Antibody substitutions against the UPF0125 protein EHM84_08790

The target was the UPF0125 protein EHM84_08790 from Gammaproteobacteria.

Target sequence: MERPDASRSFVRVVYALPDRQEIVDVAAEPDMSVATAVERSGLVKRFPEIATRPLACAIFGQPAALARKVRPGDRVEILRPLSIDPKEQRRQAAARSRARPKAQ

Starting antibody Fv, numbered sequentially along each chain: VH: EVQLVQSGAEVKKPGESLKISCKGSGYNFAKGGIGWVRQMPGKGLEWMGLILIEYNEIEYSPSFQGQVTISADKSITTAYLQWSSLKASDTAMYYCARAYLERHGALDSWGQGTLVTVSS VL: DIVMTQTPLSSPVTLGQPASISCRSSQSLLYLFNLHYLSWLQQRPGQPPRLLIYEASKRASGVPDRFSGSGAGTDFTLKISRVEAEDVGVYYCMQYVDTPRTFGGGTKVEIK

Folding the sequences together gives this model.
């Protein structure tokens, strides 16, 4: 029986609400994108607003395109519009217009 | 059932302010979204913006950013569209529509529209 | 902005015959969950818009099965299998992938 931190390969997906954080660990797979990690987290089912607006994410506080590949140990944060500075919001919008989500 | 009831038609002069309303019923208003859509006389539809009510999160079309204010009051299940200074080019029909979050923001229920006429 | 192009601009149709409306987007509408974020709206004369189709192909509640949506990527079609008098109006496609959300220019369906 393996401990989670000993042999498991995970990406952590975080959704910060104004009053709390929701955190889900997703099994990491080769070539898994930010978008796929969000989809597999189940957070969109729990918080349907996530898919109602253009999805913006960060990894360790750095903007991350939806097509970007995640690695084990990555912490993917689903951003809310009010938590994004205006300069970063424009960069995220531009990146999204060129990216096609890898959903599987 | 889901209903969106908008405030009545307005006749205004350029430079005047205006706030029109959209009252939702028959669903959990606080957990939903309201979009605003403009239709100029004889023209098609234009998306103005969207408010996600629970946390007061607002998206504006760049064409309307700074031109209007979108807001809501969850205690009376009402969303608002507001101008600080109307122009004649604001003459149009304005619709509110529910962004149905379970369908990823599809506009699935529409108000009856508010006609705004701005003339000198 | 994602540009939505509808054809035809006008579709006069004999009562009981099919109608077909095309919508093309300037970029793919494939998004989260491998779904196409494309809807079709109907606006009857003097009425507000009404949702017919969402996610490219799913009928909204209360919409008759003579309405169907299809397509993928950048090319989408709304079909009315047998046009009825009540189907007269303007039909719009709308993408809800990105901000701003955008509509097609509309297609007027009328009985000839």

Every structure and binding outcome here was predicted by computation, and none was measured.

The first design combined heavy-chain L101W and H104F in CDR-H3 with light-chain L30E in CDR-L1. Computed binding went down sharply. Heavy-chain L101 had rested against target P48, E49 and T52, and heavy-chain H104 against target A51. Larger rings may have crowded this helix, but the variant could not be placed reliably, and the starting antibody remained the parent sequence.

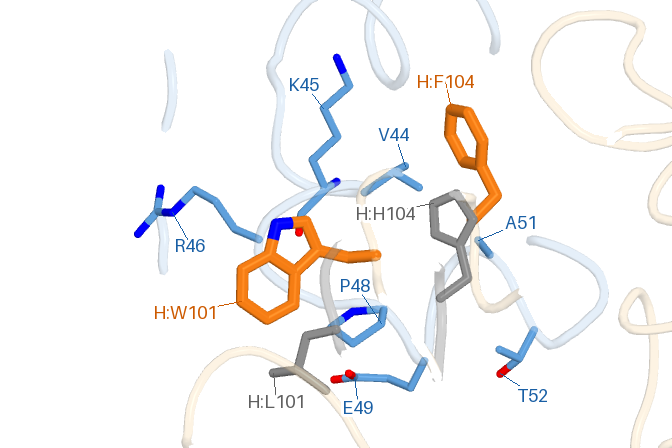
Heavy-chain L101W and H104F near target P48, E49, A51 and T52, with old side chains gray, new ones orange and target residues blue. Only one of the repeated predictions is pictured each time, with dashes for its possible hydrogen bonds; the text goes by what most predictions agree on, which may be fewer bonds.

Next came heavy-chain Y55F in CDR-H2, heavy-chain L101Q, and light-chain Y31Q in CDR-L1. This design ranked better and became the parent sequence. In a shifted pose, heavy-chain F55, lacking tyrosine's hydroxyl, kept target P18 and traded L17 and R80 for E49. Light-chain Q31 lost the tyrosine's hydrogen bond to the target L55 backbone, while light-chain L32 moved from target A51 to A35. No single substitution could take the credit.

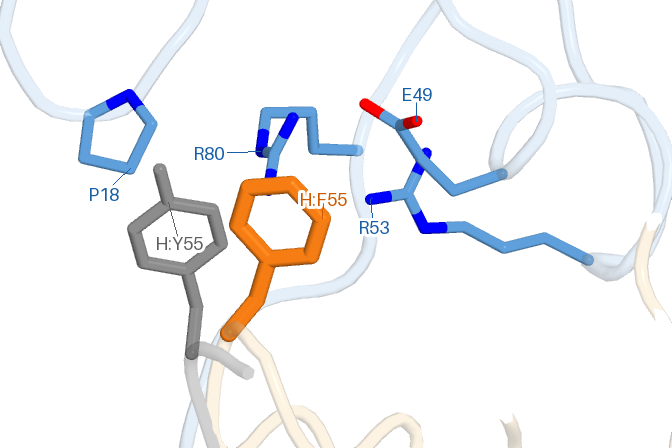
Heavy-chain Y55F near target P18, E49 and R80, with the old binder laid onto the new pose.

Heavy-chain Q101L then restored the leucine, for a predicted gain that was carried forward. The pose shifted, but both side chains lay against target P48, E49 and T52. A hydrophobic leucine probably suited the proline ring and threonine methyl better than a polar amide did.

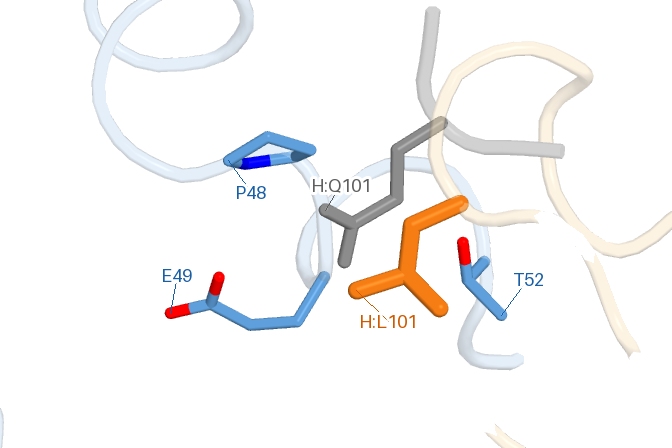
Heavy-chain Q101L beside target P48, E49 and T52.

In CDR-L3, light-chain V97L, D98N and R101Y together ranked far worse. The first two positions had only grazed target P54, whereas the arginine had hydrogen-bonded to the target T52 backbone. Losing that bond was a plausible cause, though there was no dependable pose to check.

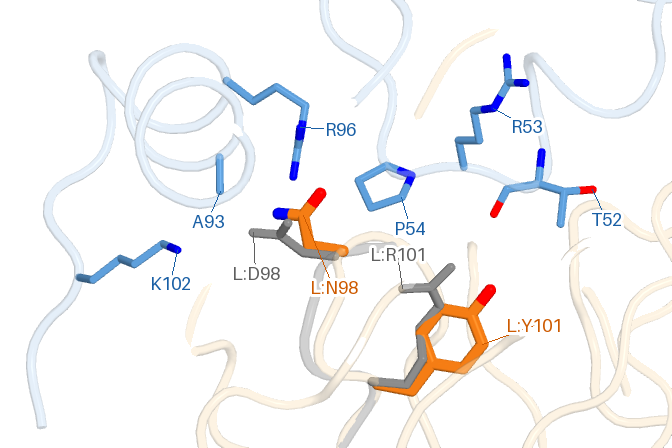
Light-chain R101Y and D98N near target T52, P54 and R96, laid onto the earlier pose.

Light-chain Q31Y was tried alone, and computed binding went down, so glutamine stayed. The tyrosine regained its hydrogen bond to the target L55 backbone and its contact with target L66, but the pose shifted and light-chain L32 lost target A35 and L66. The restored bond may not have repaid that disturbance next door.

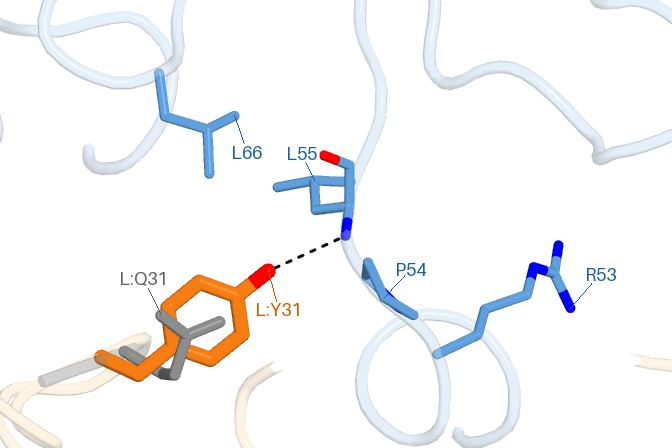
Light-chain Q31Y beside target L55 and L66.

Heavy-chain L52V, F55K and E57T in CDR-H2, joined by light-chain D98R, gave a large predicted loss. Heavy-chain E57 had formed salt bridges with target R53 and R80. Removing that acid and adding a lysine nearby probably made the loop a poor match for the arginines, although the new arrangement was uncertain.

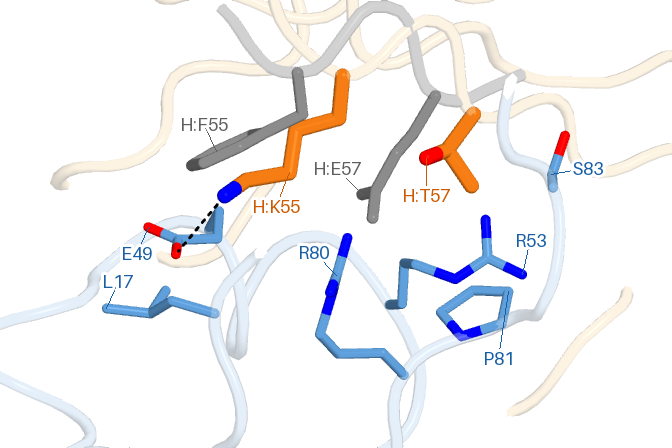
Heavy-chain E57T and F55K near target E49, R53 and R80.

The single substitution heavy-chain E57D ranked worse. Aspartate kept the salt bridge to target R53, but lost the one to R80 and the contact with target S83 as the pose shifted. With charge unchanged and the side chain one carbon shorter, reach appeared to matter.

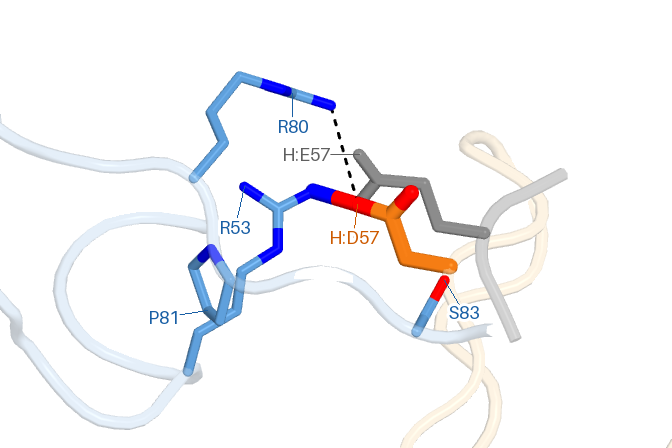
Heavy-chain E57D beside target R53, R80 and S83.

Another design paired heavy-chain I58S and G105T with light-chain F33N and R101E. Computed binding fell steeply. Light-chain F33 had covered target E39 and V44, and light-chain R101 had bonded to the target T52 backbone. Asparagine offers little hydrophobic surface and glutamate cannot donate that bond, so either could have contributed, but no clear pose emerged.

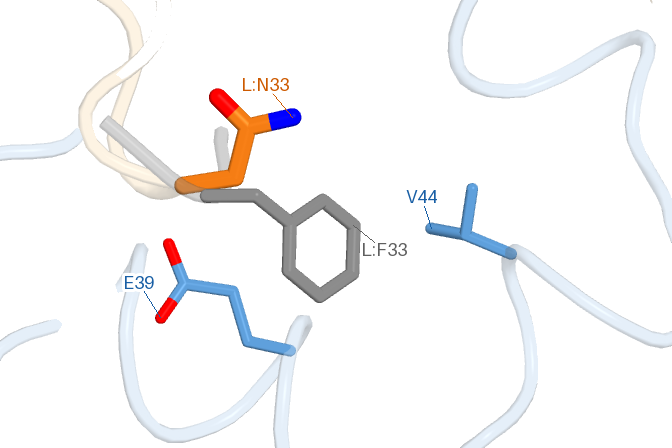
Light-chain F33N near target E39 and V44, laid onto the earlier pose.

With heavy-chain N28T, F55Y and H104L plus light-chain D98Q, the antibody ranked much worse. In the parent sequence, heavy-chain F55 met target E49 and heavy-chain H104 met target A51, while the other two positions made little or no contact. The variant had no trustworthy placement, and these contacts did not explain the loss.

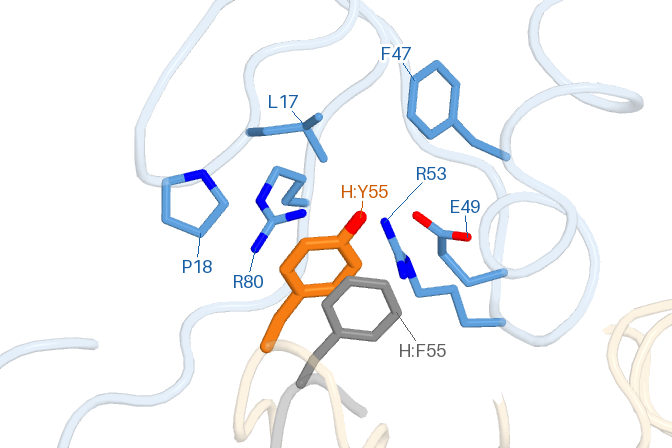
Heavy-chain F55Y near target P18, E49 and R80.

Heavy-chain F55D, L101V and H104L with light-chain T99I brought a large predicted loss. Aspartate put a negative charge where phenylalanine had touched the acidic target E49, and valine shortened the side chain facing target P48. Repulsion and poorer packing were both possible, though the modelled complex was too uncertain to tell.

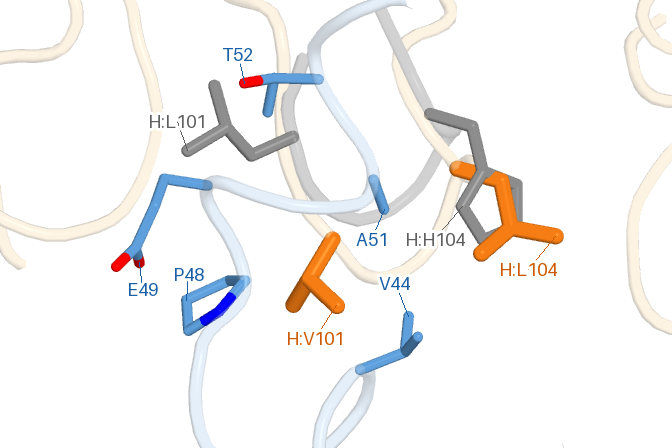
Heavy-chain L101V and H104L near target P48, E49, A51 and T52.

Heavy-chain Y100D and H104L were then combined with light-chain Q31Y and Y37K. Computed binding went up, and all four entered the parent sequence. In CDR-L1, light-chain Y37 had only brushed target A51, whereas lysine hydrogen-bonded to its backbone. Heavy-chain L104 kept the contact with that alanine, light-chain Y31 settled against target A51 and L55, and heavy-chain position 100 still had no steady contact.

The lysine's bond was an attractive explanation, but it was never isolated. Light-chain Q31Y had ranked worse alone, and heavy-chain H104L had appeared in two large predicted losses, so their effects may have depended on their neighbors or been outweighed by them.

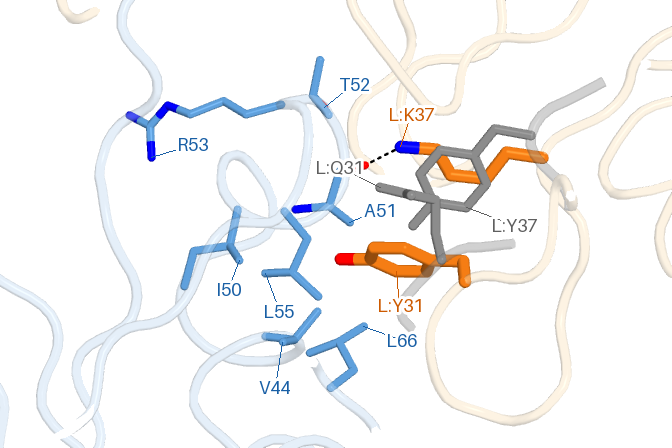
Light-chain Q31Y and Y37K near target A51, L55 and L66.

The following design carried heavy-chain L52I and L101V with light-chain K37E and D98G, and it ranked far worse. The two leucines had contacted target T52, P48 and E49, and glutamate could not replace the lysine as a donor to the target A51 backbone. Without a reliable pose, altered packing and the missing donor both remained candidates.

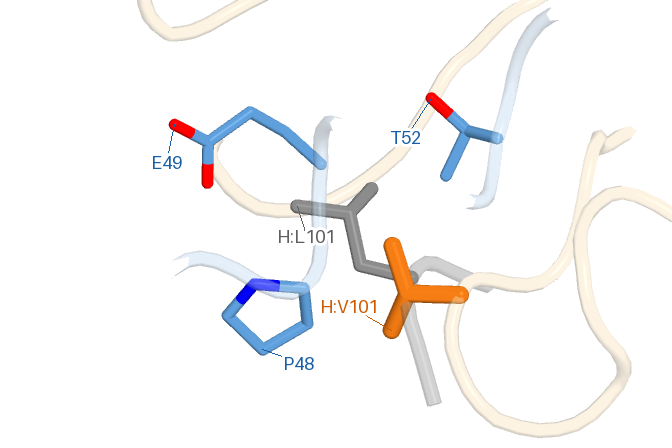
Heavy-chain L101V beside target P48, E49 and T52.

Heavy-chain N56D with light-chain Y31R, L32N and R101K sent computed binding far down. Light-chain Y31 and L32 had together covered target A35, E39, A51 and L55. Charged or polar replacements probably suited that largely nonpolar patch poorly, and lysine might not have reproduced the arginine's bond to target T52. The variant's position was unresolved.

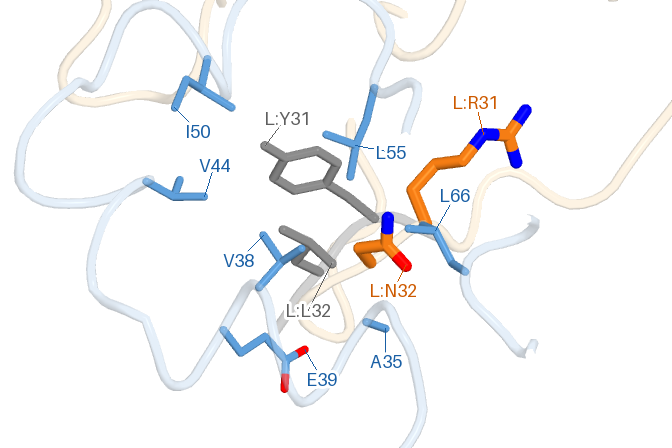
Light-chain L32N and Y31R near target A35, E39 and L55, laid onto the earlier pose.

For heavy-chain I58L with light-chain L32F and R101H, the result was a large predicted loss. Heavy-chain I58 had bonded to target S83 through its own backbone, which leucine could in principle preserve. Phenylalanine may have been too bulky between target A35, E39 and L55, or histidine too short to reach target T52, but no firm pose supported either reading.

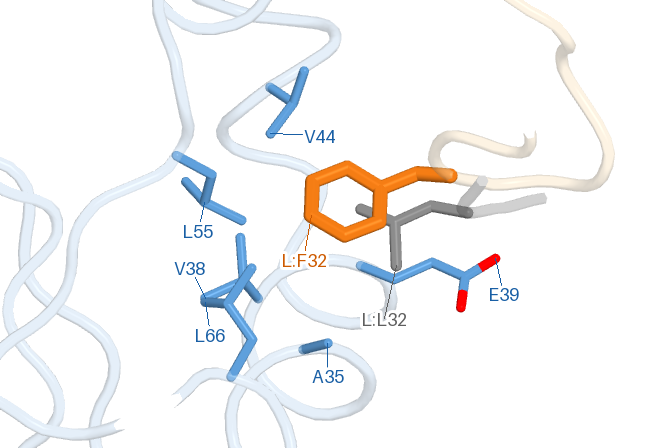
Light-chain L32F among target A35, E39 and L55.

Heavy-chain E102W in CDR-H3 left computed binding about level and was not kept. Tryptophan leaned against target P48, which glutamate had only skimmed, and heavy-chain L101 regained target T52. The extra contact brought no evident predicted benefit.

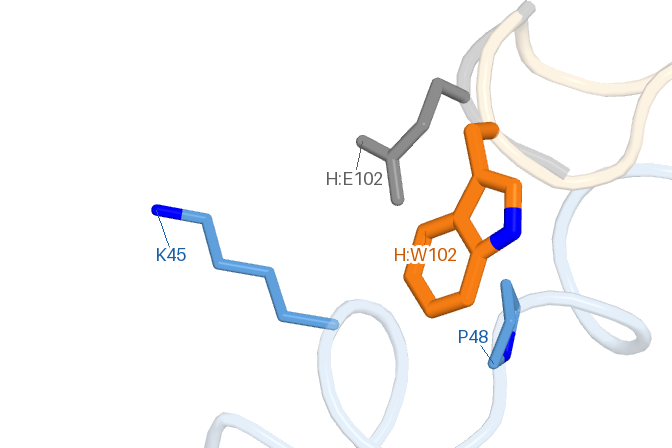
Heavy-chain E102W beside target K45 and P48.

Heavy-chain F55N and E59K with light-chain F33L and K37A ranked far worse. This removed the rings lying against target E49, E39 and V44, along with the donor to target A51. It also reversed a charge beside target S83. Any of these might have mattered, and the variant could not be positioned with confidence.

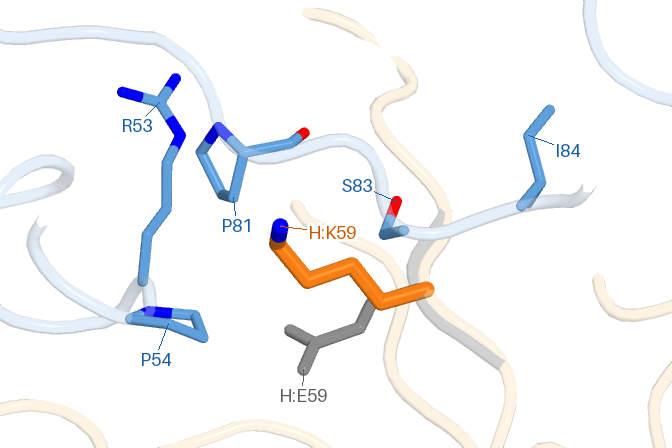
Heavy-chain E59K near target R53, P54 and S83, laid onto the earlier pose.

The best design overall differed from the start by heavy-chain Y55F, Y100D and H104L and light-chain Y37K. It ranked far better than the starting antibody, and its interface was predicted with confidence.

Final sequence: VH: EVQLVQSGAEVKKPGESLKISCKGSGYNFAKGGIGWVRQMPGKGLEWMGLILIEFNEIEYSPSFQGQVTISADKSITTAYLQWSSLKASDTAMYYCARADLERLGALDSWGQGTLVTVSS VL: DIVMTQTPLSSPVTLGQPASISCRSSQSLLYLFNLHKLSWLQQRPGQPPRLLIYEASKRASGVPDRFSGSGAGTDFTLKISRVEAEDVGVYYCMQYVDTPRTFGGGTKVEIK

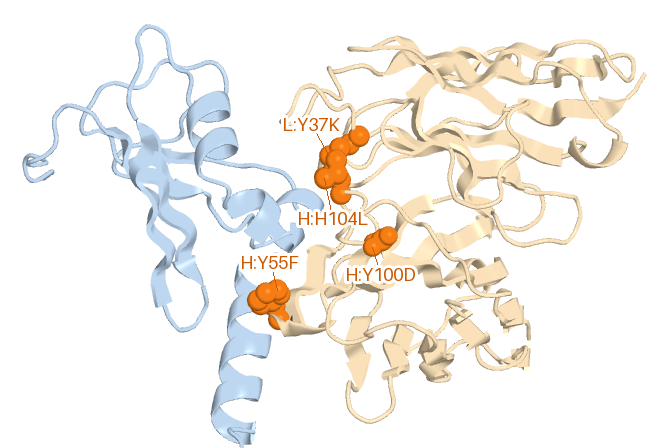
The whole final complex, with the target pale blue, the binder pale orange and side chains that differ from the start as orange spheres.

The predictions favored hydrophobic packing along the target helix from P48 to T52, flanked by polar anchors. The clearest preferences, from single substitutions, were leucine over glutamine at heavy-chain 101 and glutamate over aspartate at heavy-chain 57, where the longer acid reached both target R53 and R80.

Evidence from combined substitutions was less direct. It favored heavy-chain F55 against target E49, hydrophobic light-chain L32 and F33 over target A35, E39, V44 and L55, and long donors, light-chain K37 and R101, for the backbone of target A51 and T52. Heavy-chain L104 and light-chain Y31 fitted around target A51 in the final combination, without being shown to help individually. The predictions argued against shortening the acid, removing the donors, making the hydrophobic contacts polar, or adding bulk merely to touch more of the target.